# Fitting a minibinder to a helical surface of an HTH cro/C1-type protein

This site on a bacterial HTH cro/C1-type domain-containing protein mixes oily leucines and valines with charged and polar side chains. A binder faces the problem of covering nonpolar surface while paying for any water it strips from the polar groups nearby.

Target sequence: MDKKLATTIGAGARAARSRLELTQADVAERIDVATEVYGRLERGGMLPSVQTLLKLCHELHVSADELLGLASQGAPPSRVSESSSSPPERPEVRRLLRTVRQLEAPHVKLLGLVANALGRR

Starting minibinder, 75 residues: SFKLLLKAIFLLLQVLFDVQDDEFVDLYDRLNDIVDNADDDDEEANREAFRIFERGASRFPSDIRDRMITAARNA

Predicted starting complex, target first:
């Protein structure tokens, strides 16, 4: 597998994220991966799965052609804007809470019992 | 959904024990991909999700692992 493809996808994702003024933690949360995994993706340190690529297209509003380097969409630099980093405070907690909100009530209760048991032993 | 519960337990462990190693993160991403792509009653996907969950649980002391497995079976 060519490292150039991983670098191309990572650069495209970073460009799209910057256009949306999102932090790496914001994107990682939206596509439901660990922030460290997303960071490696942007640096070209991994190839995303097809599922992760589709989530990136959806959440970053870019085409797969742009991410894969197959099309010059000619998106002009639309604005001079900087991503501000979100406070890194507990992005895994935000992912947990988002997931909990998707659970049915019996599963939320079960998760609470597990959390209680793990916290107290 | 069963798979969504497994994902939630994984996230809970990550929060409680601040797990940051690459293998755990990879297992989470694989589990999450199954959650996103399989129907709730896809039994083969449920088995694969549970296998990934068990592998993640095996990284913890046995009392924690047993609690995780018991919770998954009670779902």
């Amino acid at each position: 597998m060519d490292k150039k493809l991983a670098t191309t996808i990572g650069a495209g994702a970073r460009a799209a994220r910057s256009r949306l003024e999102l932090t790496q933690a914001d994107v990682a949360e939206r596509i439901d991966v660990a922030t460290e995994v997303y960071g490696r993706l942007e640096r070209g340190g991994m190839l995303p799965s097809v599922q992760t690529l589709l989530k990136l297209c959806h959440e970053l509003h870019v085409s797969a052609d742009e991410l894969l380097g197959l099309a010059s969409q000619g998106a002009p630099p639309s604005r001079v804007s900087e991503s501000s980093s979100s406070p890194p405070e507990r992005p895994e907690v935000r992912r947990l809470l988002r997931t909990v909100r998707q659970l049915e009530a019996p599963h939320v209760k079960l998760l609470g019992l597990v959390a209680n048991a793990l916290g107290r032993r | 959904s069963f798979k969504l519960l497994l994902k939630a337990i994984f996230l809970l462990l990550q929060v409680l024990f601040d797990v940051q190693d690459d293998e755990f993160v990879d297992l989470y991403d694989r589990l999450n991909d199954i959650v996103d792509n399989a129907d709730d009653d896809d039994e083969e996907a449920n088995r694969e999700a549970f296998r990934i969950f068990e592998r993640g649980a095996s990284r913890f002391p046995s009392d924690i692992r047993d609690r995780m497995i018991t919770a998954a079976r009670n779902a």

All structures and changes in binding described here come from computation, not experiment. Each variant carries substitutions in the binder, made on the best design so far and compared with it.

## p.Leu5Ser/p.Leu12Glu

In binder helix 1, Leu5 rests against the target's His107, and Leu12 against its Leu96, Leu111, Val114 and Ala115. The pair is predicted to weaken binding greatly. No reliable bound arrangement emerges. Burying glutamate among nonpolar residues is probably costly, but either substitution could be responsible.

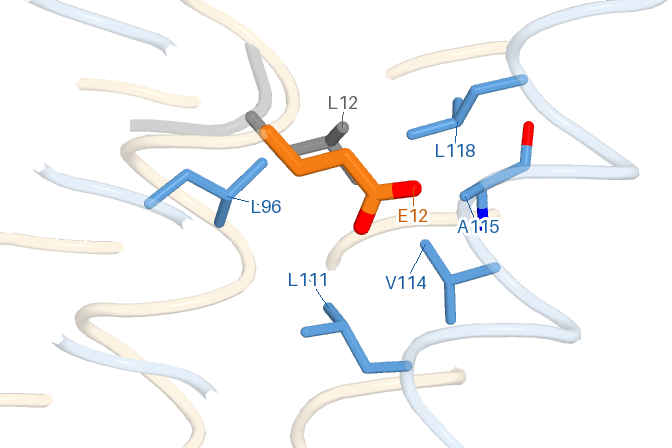
Position 12 in p.Leu12Glu, old side chain gray and new orange, with target Leu96, Leu111, Val114, Ala115 and Leu118 in blue. The close-ups each come from a single predicted structure, whose polar contacts are dashed; the text follows the consensus of the predictions, so the two can differ.

## p.Leu4Gly

The binder's Leu4, early in helix 1, lies against target Thr99, Gln102 and Leu103. Glycine here is predicted to weaken binding, and the binder's placement becomes uncertain. Losing the side chain may both uncover the target and loosen the helix.

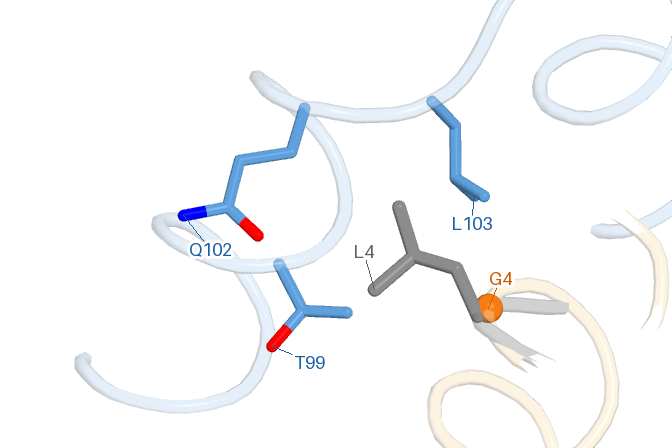
The p.Leu4Gly variant laid onto the earlier pose, beside target Thr99, Gln102 and Leu103.

## p.Asp33Ser

Asp33, in binder helix 2, only grazes the target's Gln51. With serine, predicted binding is essentially unchanged, and aspartate stays. Serine finds no lasting partner, suggesting a peripheral position.

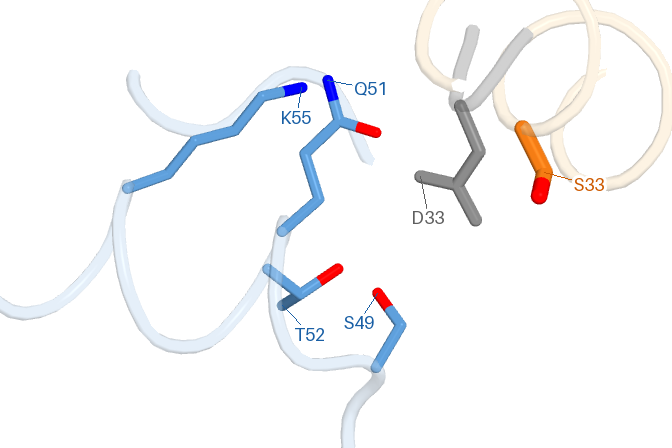
The p.Asp33Ser site, with target Ser49, Gln51, Thr52 and Lys55.

## p.Lys7Ala

From binder helix 1, Lys7 forms a salt bridge with target Asp32 and leans on target Thr99. Shortening it to alanine is predicted to weaken binding. The complex cannot be modelled reliably, but a methyl group presumably replaces neither lysine's charge nor its reach.

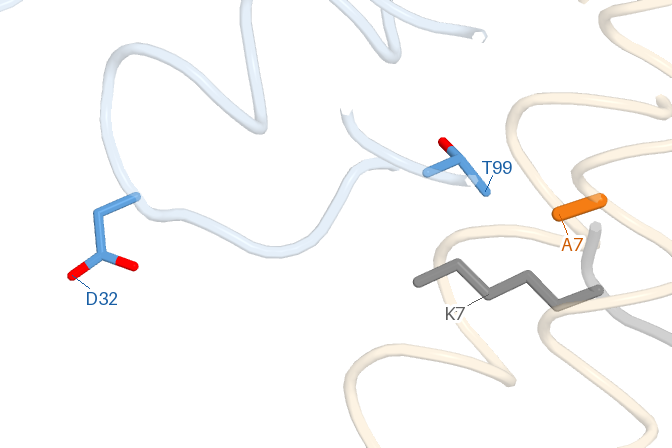
The p.Lys7Ala site, with target Asp32 and Thr99.

## p.Arg67Ile

Arg67, in binder helix 4, contacts the target's Ala117. Isoleucine is predicted to strengthen binding greatly and is carried forward. It keeps that contact and adds target Val114 and Leu118. A compact, branched hydrocarbon probably suits this nonpolar patch better than a long, charged chain.

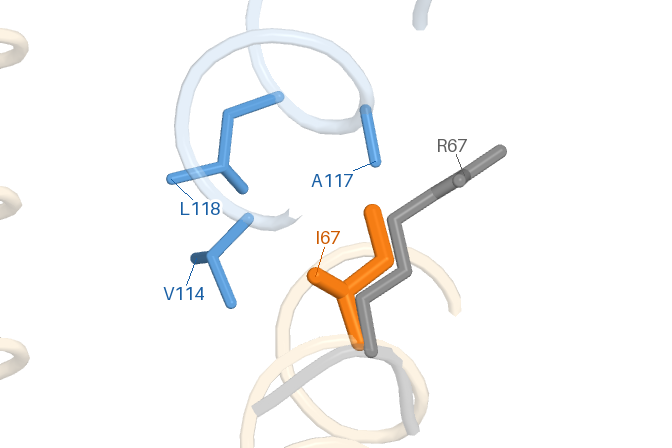
A view of p.Arg67Ile with target Val114, Ala117 and Leu118, the old binder laid onto the new pose.

## p.Leu11Phe

Midway along helix 1, the binder's Leu11 meets target Arg95, Leu96 and Thr99. Phenylalanine is predicted to weaken binding sharply. No dependable pose results, perhaps because the rigid ring is too large for the space.

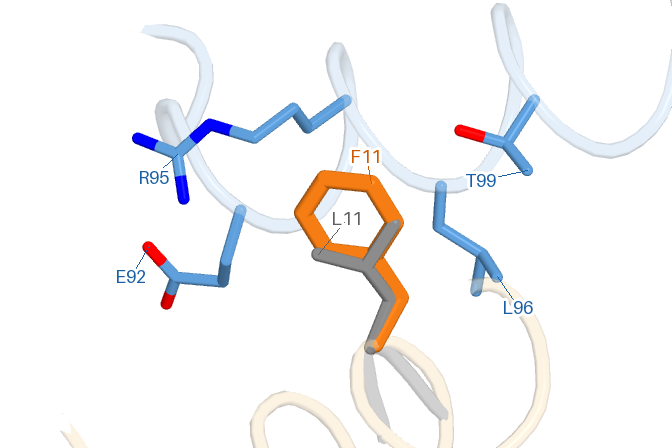
The p.Leu11Phe variant on the earlier pose, with target Glu92, Arg95, Leu96 and Thr99.

## p.Leu11Glu

The same binder leucine, against target Arg95, Leu96 and Thr99, now becomes glutamate. This substitution is predicted to strengthen binding and joins the best design so far. Glu11 still touches the arginine and leucine and makes a hydrogen bond to the threonine. Its methylene groups plausibly preserve packing while its carboxylate accepts the bond, and the nearby positive charge may help.

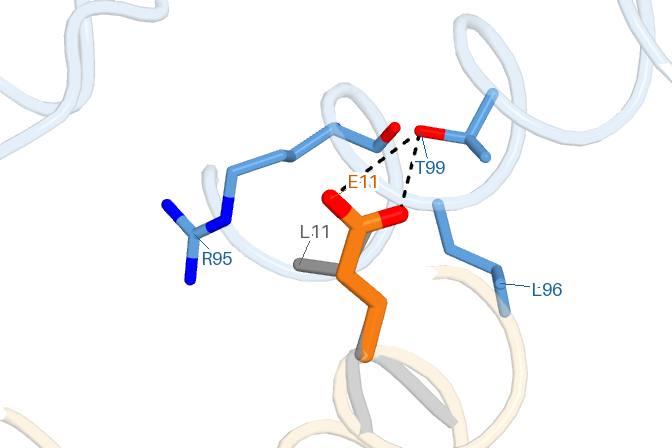
A view of p.Leu11Glu with target Arg95, Leu96 and Thr99, the old binder superimposed on the new pose.

## p.Val19Gln

Val19 sits in a binder loop without a persistent target contact. Glutamine leaves predicted binding about the same and is not kept. It too fails to engage the target, which probably explains the indifference.

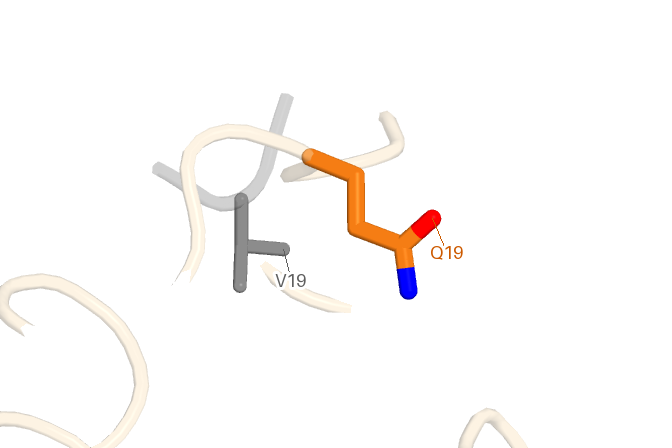
The p.Val19Gln site, old binder on the new pose, with no target residue near enough to draw.

## p.Leu5Asn

The binder's Leu5, which covers target His107, now changes alone. A large weakening of binding is predicted, with no trustworthy placement of the binder. Asparagine is polar and less favorable in helices, so it probably makes a poor cover for the histidine ring.

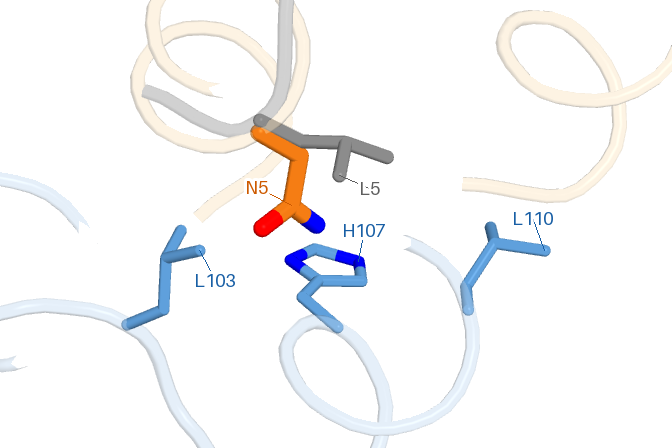
The p.Leu5Asn variant on the earlier pose, with target Leu103, His107 and Leu110.

## p.Ile9Ala/p.Asp22Glu

Ile9 in binder helix 1 brushes target Leu111, while Asp22 in helix 2 has no regular target partner. Together the substitutions are predicted to weaken binding. Neither position changes its contacts, but binder Ala8 gains target Thr99, and binder Met68 replaces Ile67 against target Val114. The helices may have shifted, though the cause is unclear.

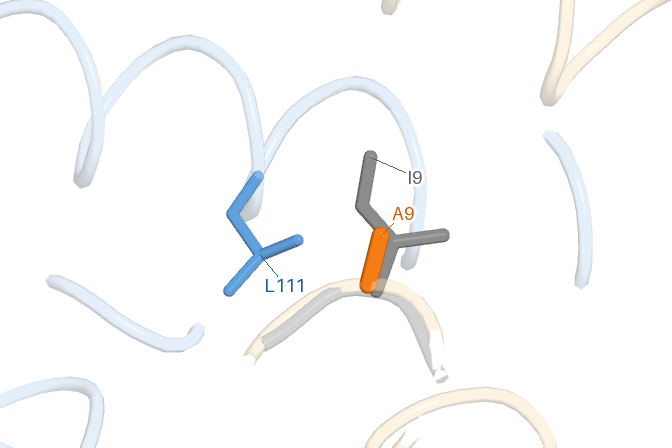
The p.Ile9Ala site beside target Leu111, the old binder laid onto the new pose.

## p.Glu11Val

The binder's Glu11 touches target Arg95 and Leu96 and hydrogen-bonds to Thr99. Valine is predicted to weaken binding. It retains the packing but lacks the hydrogen bond, which suggests that this bond matters. Binder Leu4 also loses target Thr99, and polar contacts gained with target Asp32 and Lys55 apparently do not compensate.

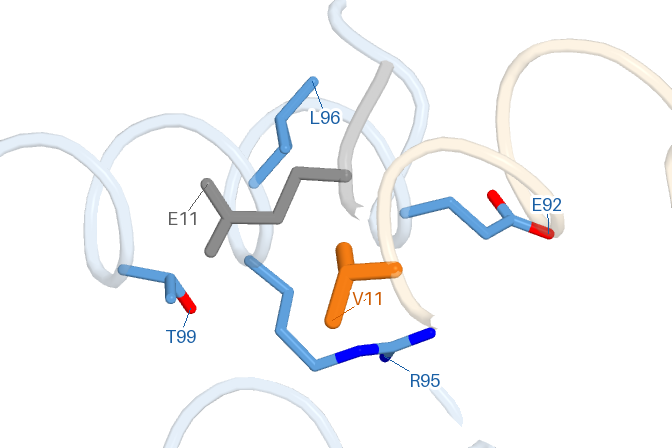
The p.Glu11Val site, with target Glu92, Arg95, Leu96 and Thr99.

## p.Ala75Ser

The binder's last residue, Ala75, lightly touches target His107 and Leu110. Serine is predicted to make no real difference, so alanine remains. The contacts stay marginal, and the hydroxyl probably faces water.

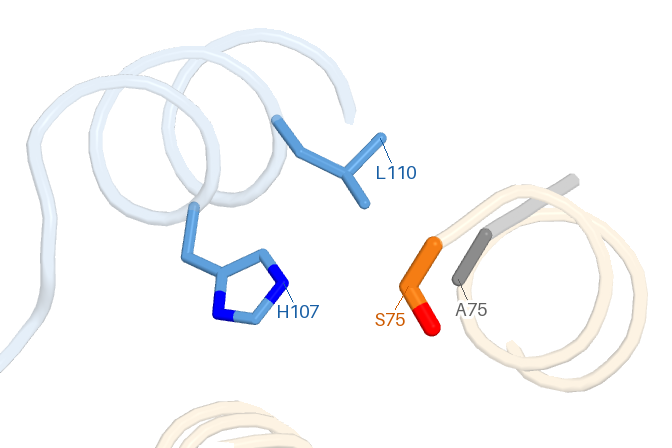
The p.Ala75Ser site, with target His107 and Leu110.

## p.Gln14Phe/p.Leu16Met

Late in binder helix 1, Gln14 hydrogen-bonds to target Arg95 and Leu16 rests on target Leu118. The combination is predicted to strengthen binding, and both substitutions are kept. Phe14 only skims target Arg90, Glu92 and Arg95, while Met16 stays on Leu118. These contacts do not explain the gain, and neither substitution can be credited alone.

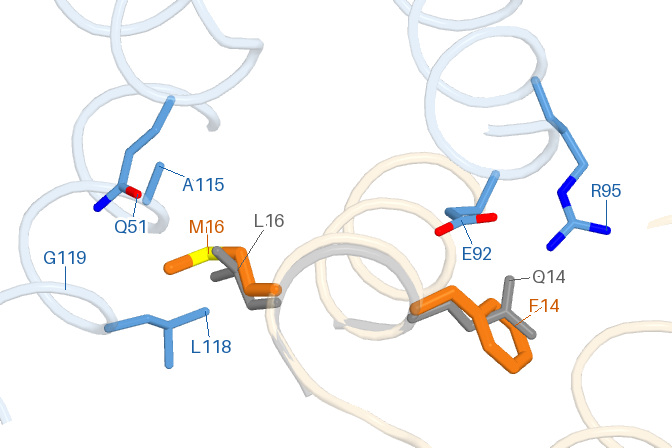
A view of p.Gln14Phe/p.Leu16Met, old binder on the new pose, with target residues including Glu92, Arg95 and Leu118.

## p.Glu44Asp/p.Ile67Gly

Glu44, in binder helix 3, has no sustained target contact, whereas binder Ile67 meets target Val114, Ala117 and Leu118. Predicted binding weakens. Neither new residue holds on to the target. Losing the isoleucine's packing is the likelier cause, although this variant does not isolate it.

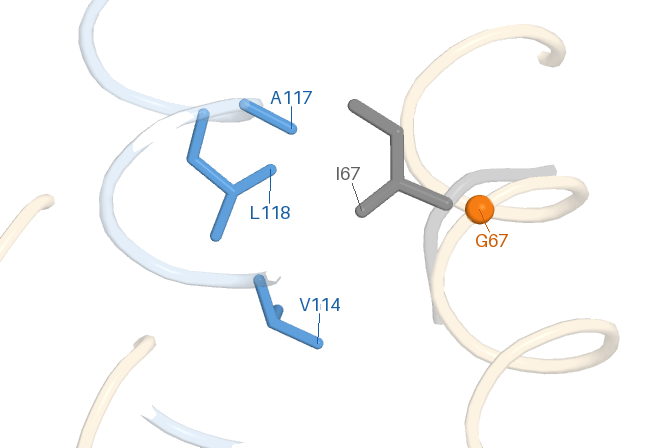
The p.Ile67Gly site, with target Val114, Ala117 and Leu118.

## p.Ile67Tyr

Tyrosine takes the place of binder Ile67 over target Val114, Ala117 and Leu118. The exchange is predicted to weaken binding severely. Tyr67 reaches the latter two but loses Val114, suggesting that this patch rewards shape more than bulk.

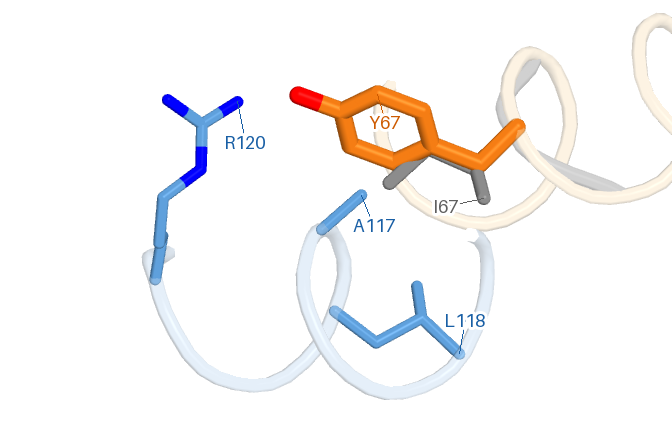
A view of p.Ile67Tyr, old binder on the new pose, with target Ala117, Leu118 and Arg120.

## p.Leu12Tyr/p.Phe14Trp

The binder's Leu12 nestles against target Leu111, Val114 and Ala115, and its Phe14 grazes target Arg90, Glu92 and Arg95. Enlarging both is predicted to weaken binding greatly. Tyr12 meets target Leu96, Ala115 and Leu118, and Trp14 lies against target Glu92 and Arg95. Binder Ala8, Met16 and Ala71 lose contacts, while binder Asp18 approaches the similarly charged target Glu92. The added bulk may push the binder out of position, though the two effects cannot be separated.

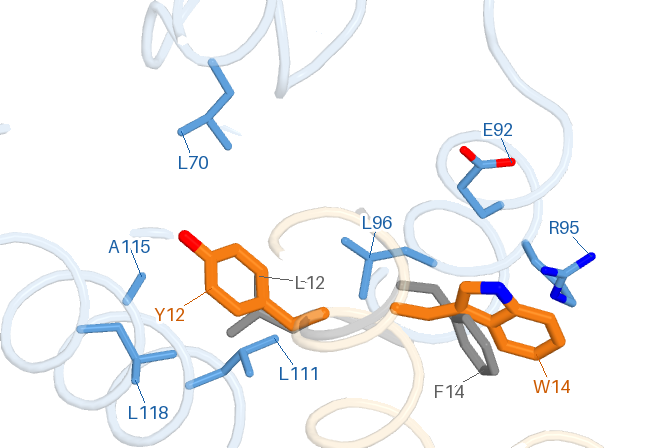
A view of p.Leu12Tyr/p.Phe14Trp, old binder on the new pose, with target residues including Glu92, Arg95, Leu96 and Leu111.

## p.Met16Tyr/p.Ala71Val

Binder Met16 contacts target Leu118, and Ala71, in binder helix 4, contacts target Leu110. Predicted binding holds about level, and the pair is not adopted. Both contacts persist, and Val71 adds target Val114. Helix 1 also gains contacts, but binder Asp63 and Ile67 lose packing against target Arg121 and Leu118, respectively. Gains and losses may cancel.

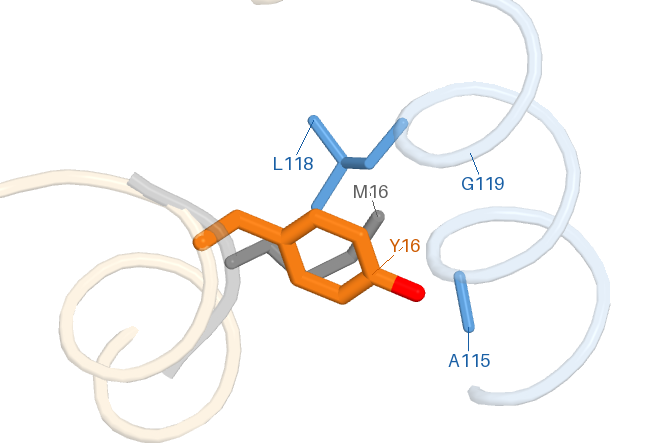
The p.Met16Tyr site, old binder on the new pose, with target Ala115, Leu118 and Gly119.

## What this target wants from a binder

The best design overall carries p.Leu11Glu/p.Gln14Phe/p.Leu16Met/p.Arg67Ile. It is predicted to bind far more strongly than the start, through a confidently modelled interface.

Final sequence: SFKLLLKAIFELLFVMFDVQDDEFVDLYDRLNDIVDNADDDDEEANREAFRIFERGASRFPSDIRDIMITAARNA

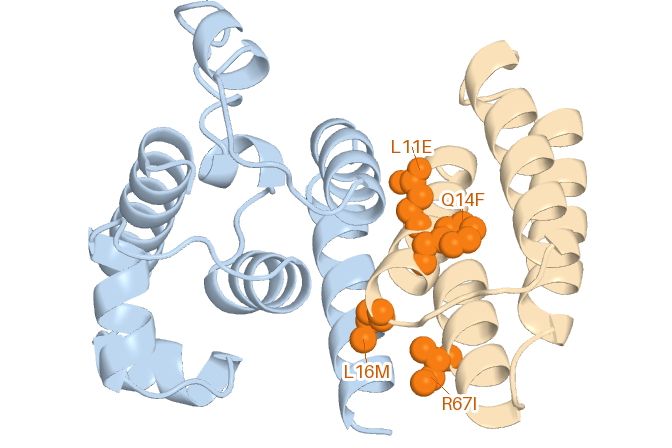
The final complex, target pale blue and binder pale orange, with side chains that differ from the start as orange spheres.

The predictions favor an interface carried by binder helices 1 and 4, mostly through medium-sized aliphatic side chains. Binder Leu4 and Leu5 cover the target from Thr99 to His107, Leu12 and Ile67 fit its nonpolar face around Val114, and Val15 meets its Val93 and Leu96. At binder position 11, they favor glutamate, which both packs and hydrogen-bonds to target Thr99. Binder Phe14 and Met16 are supported only as a pair. Lysine is preferred to alanine at position 7, although its salt bridge is absent from the final model.

The same predictions argue against aromatic rings at binder positions 11 and 67, glycine at 4 and a small polar residue at 5. Less directly, since the evidence comes from paired substitutions, they disfavor charge or bulk at 12 and glycine at 67. The substitutions tried at peripheral positions 19, 33 and 75 make little predicted difference.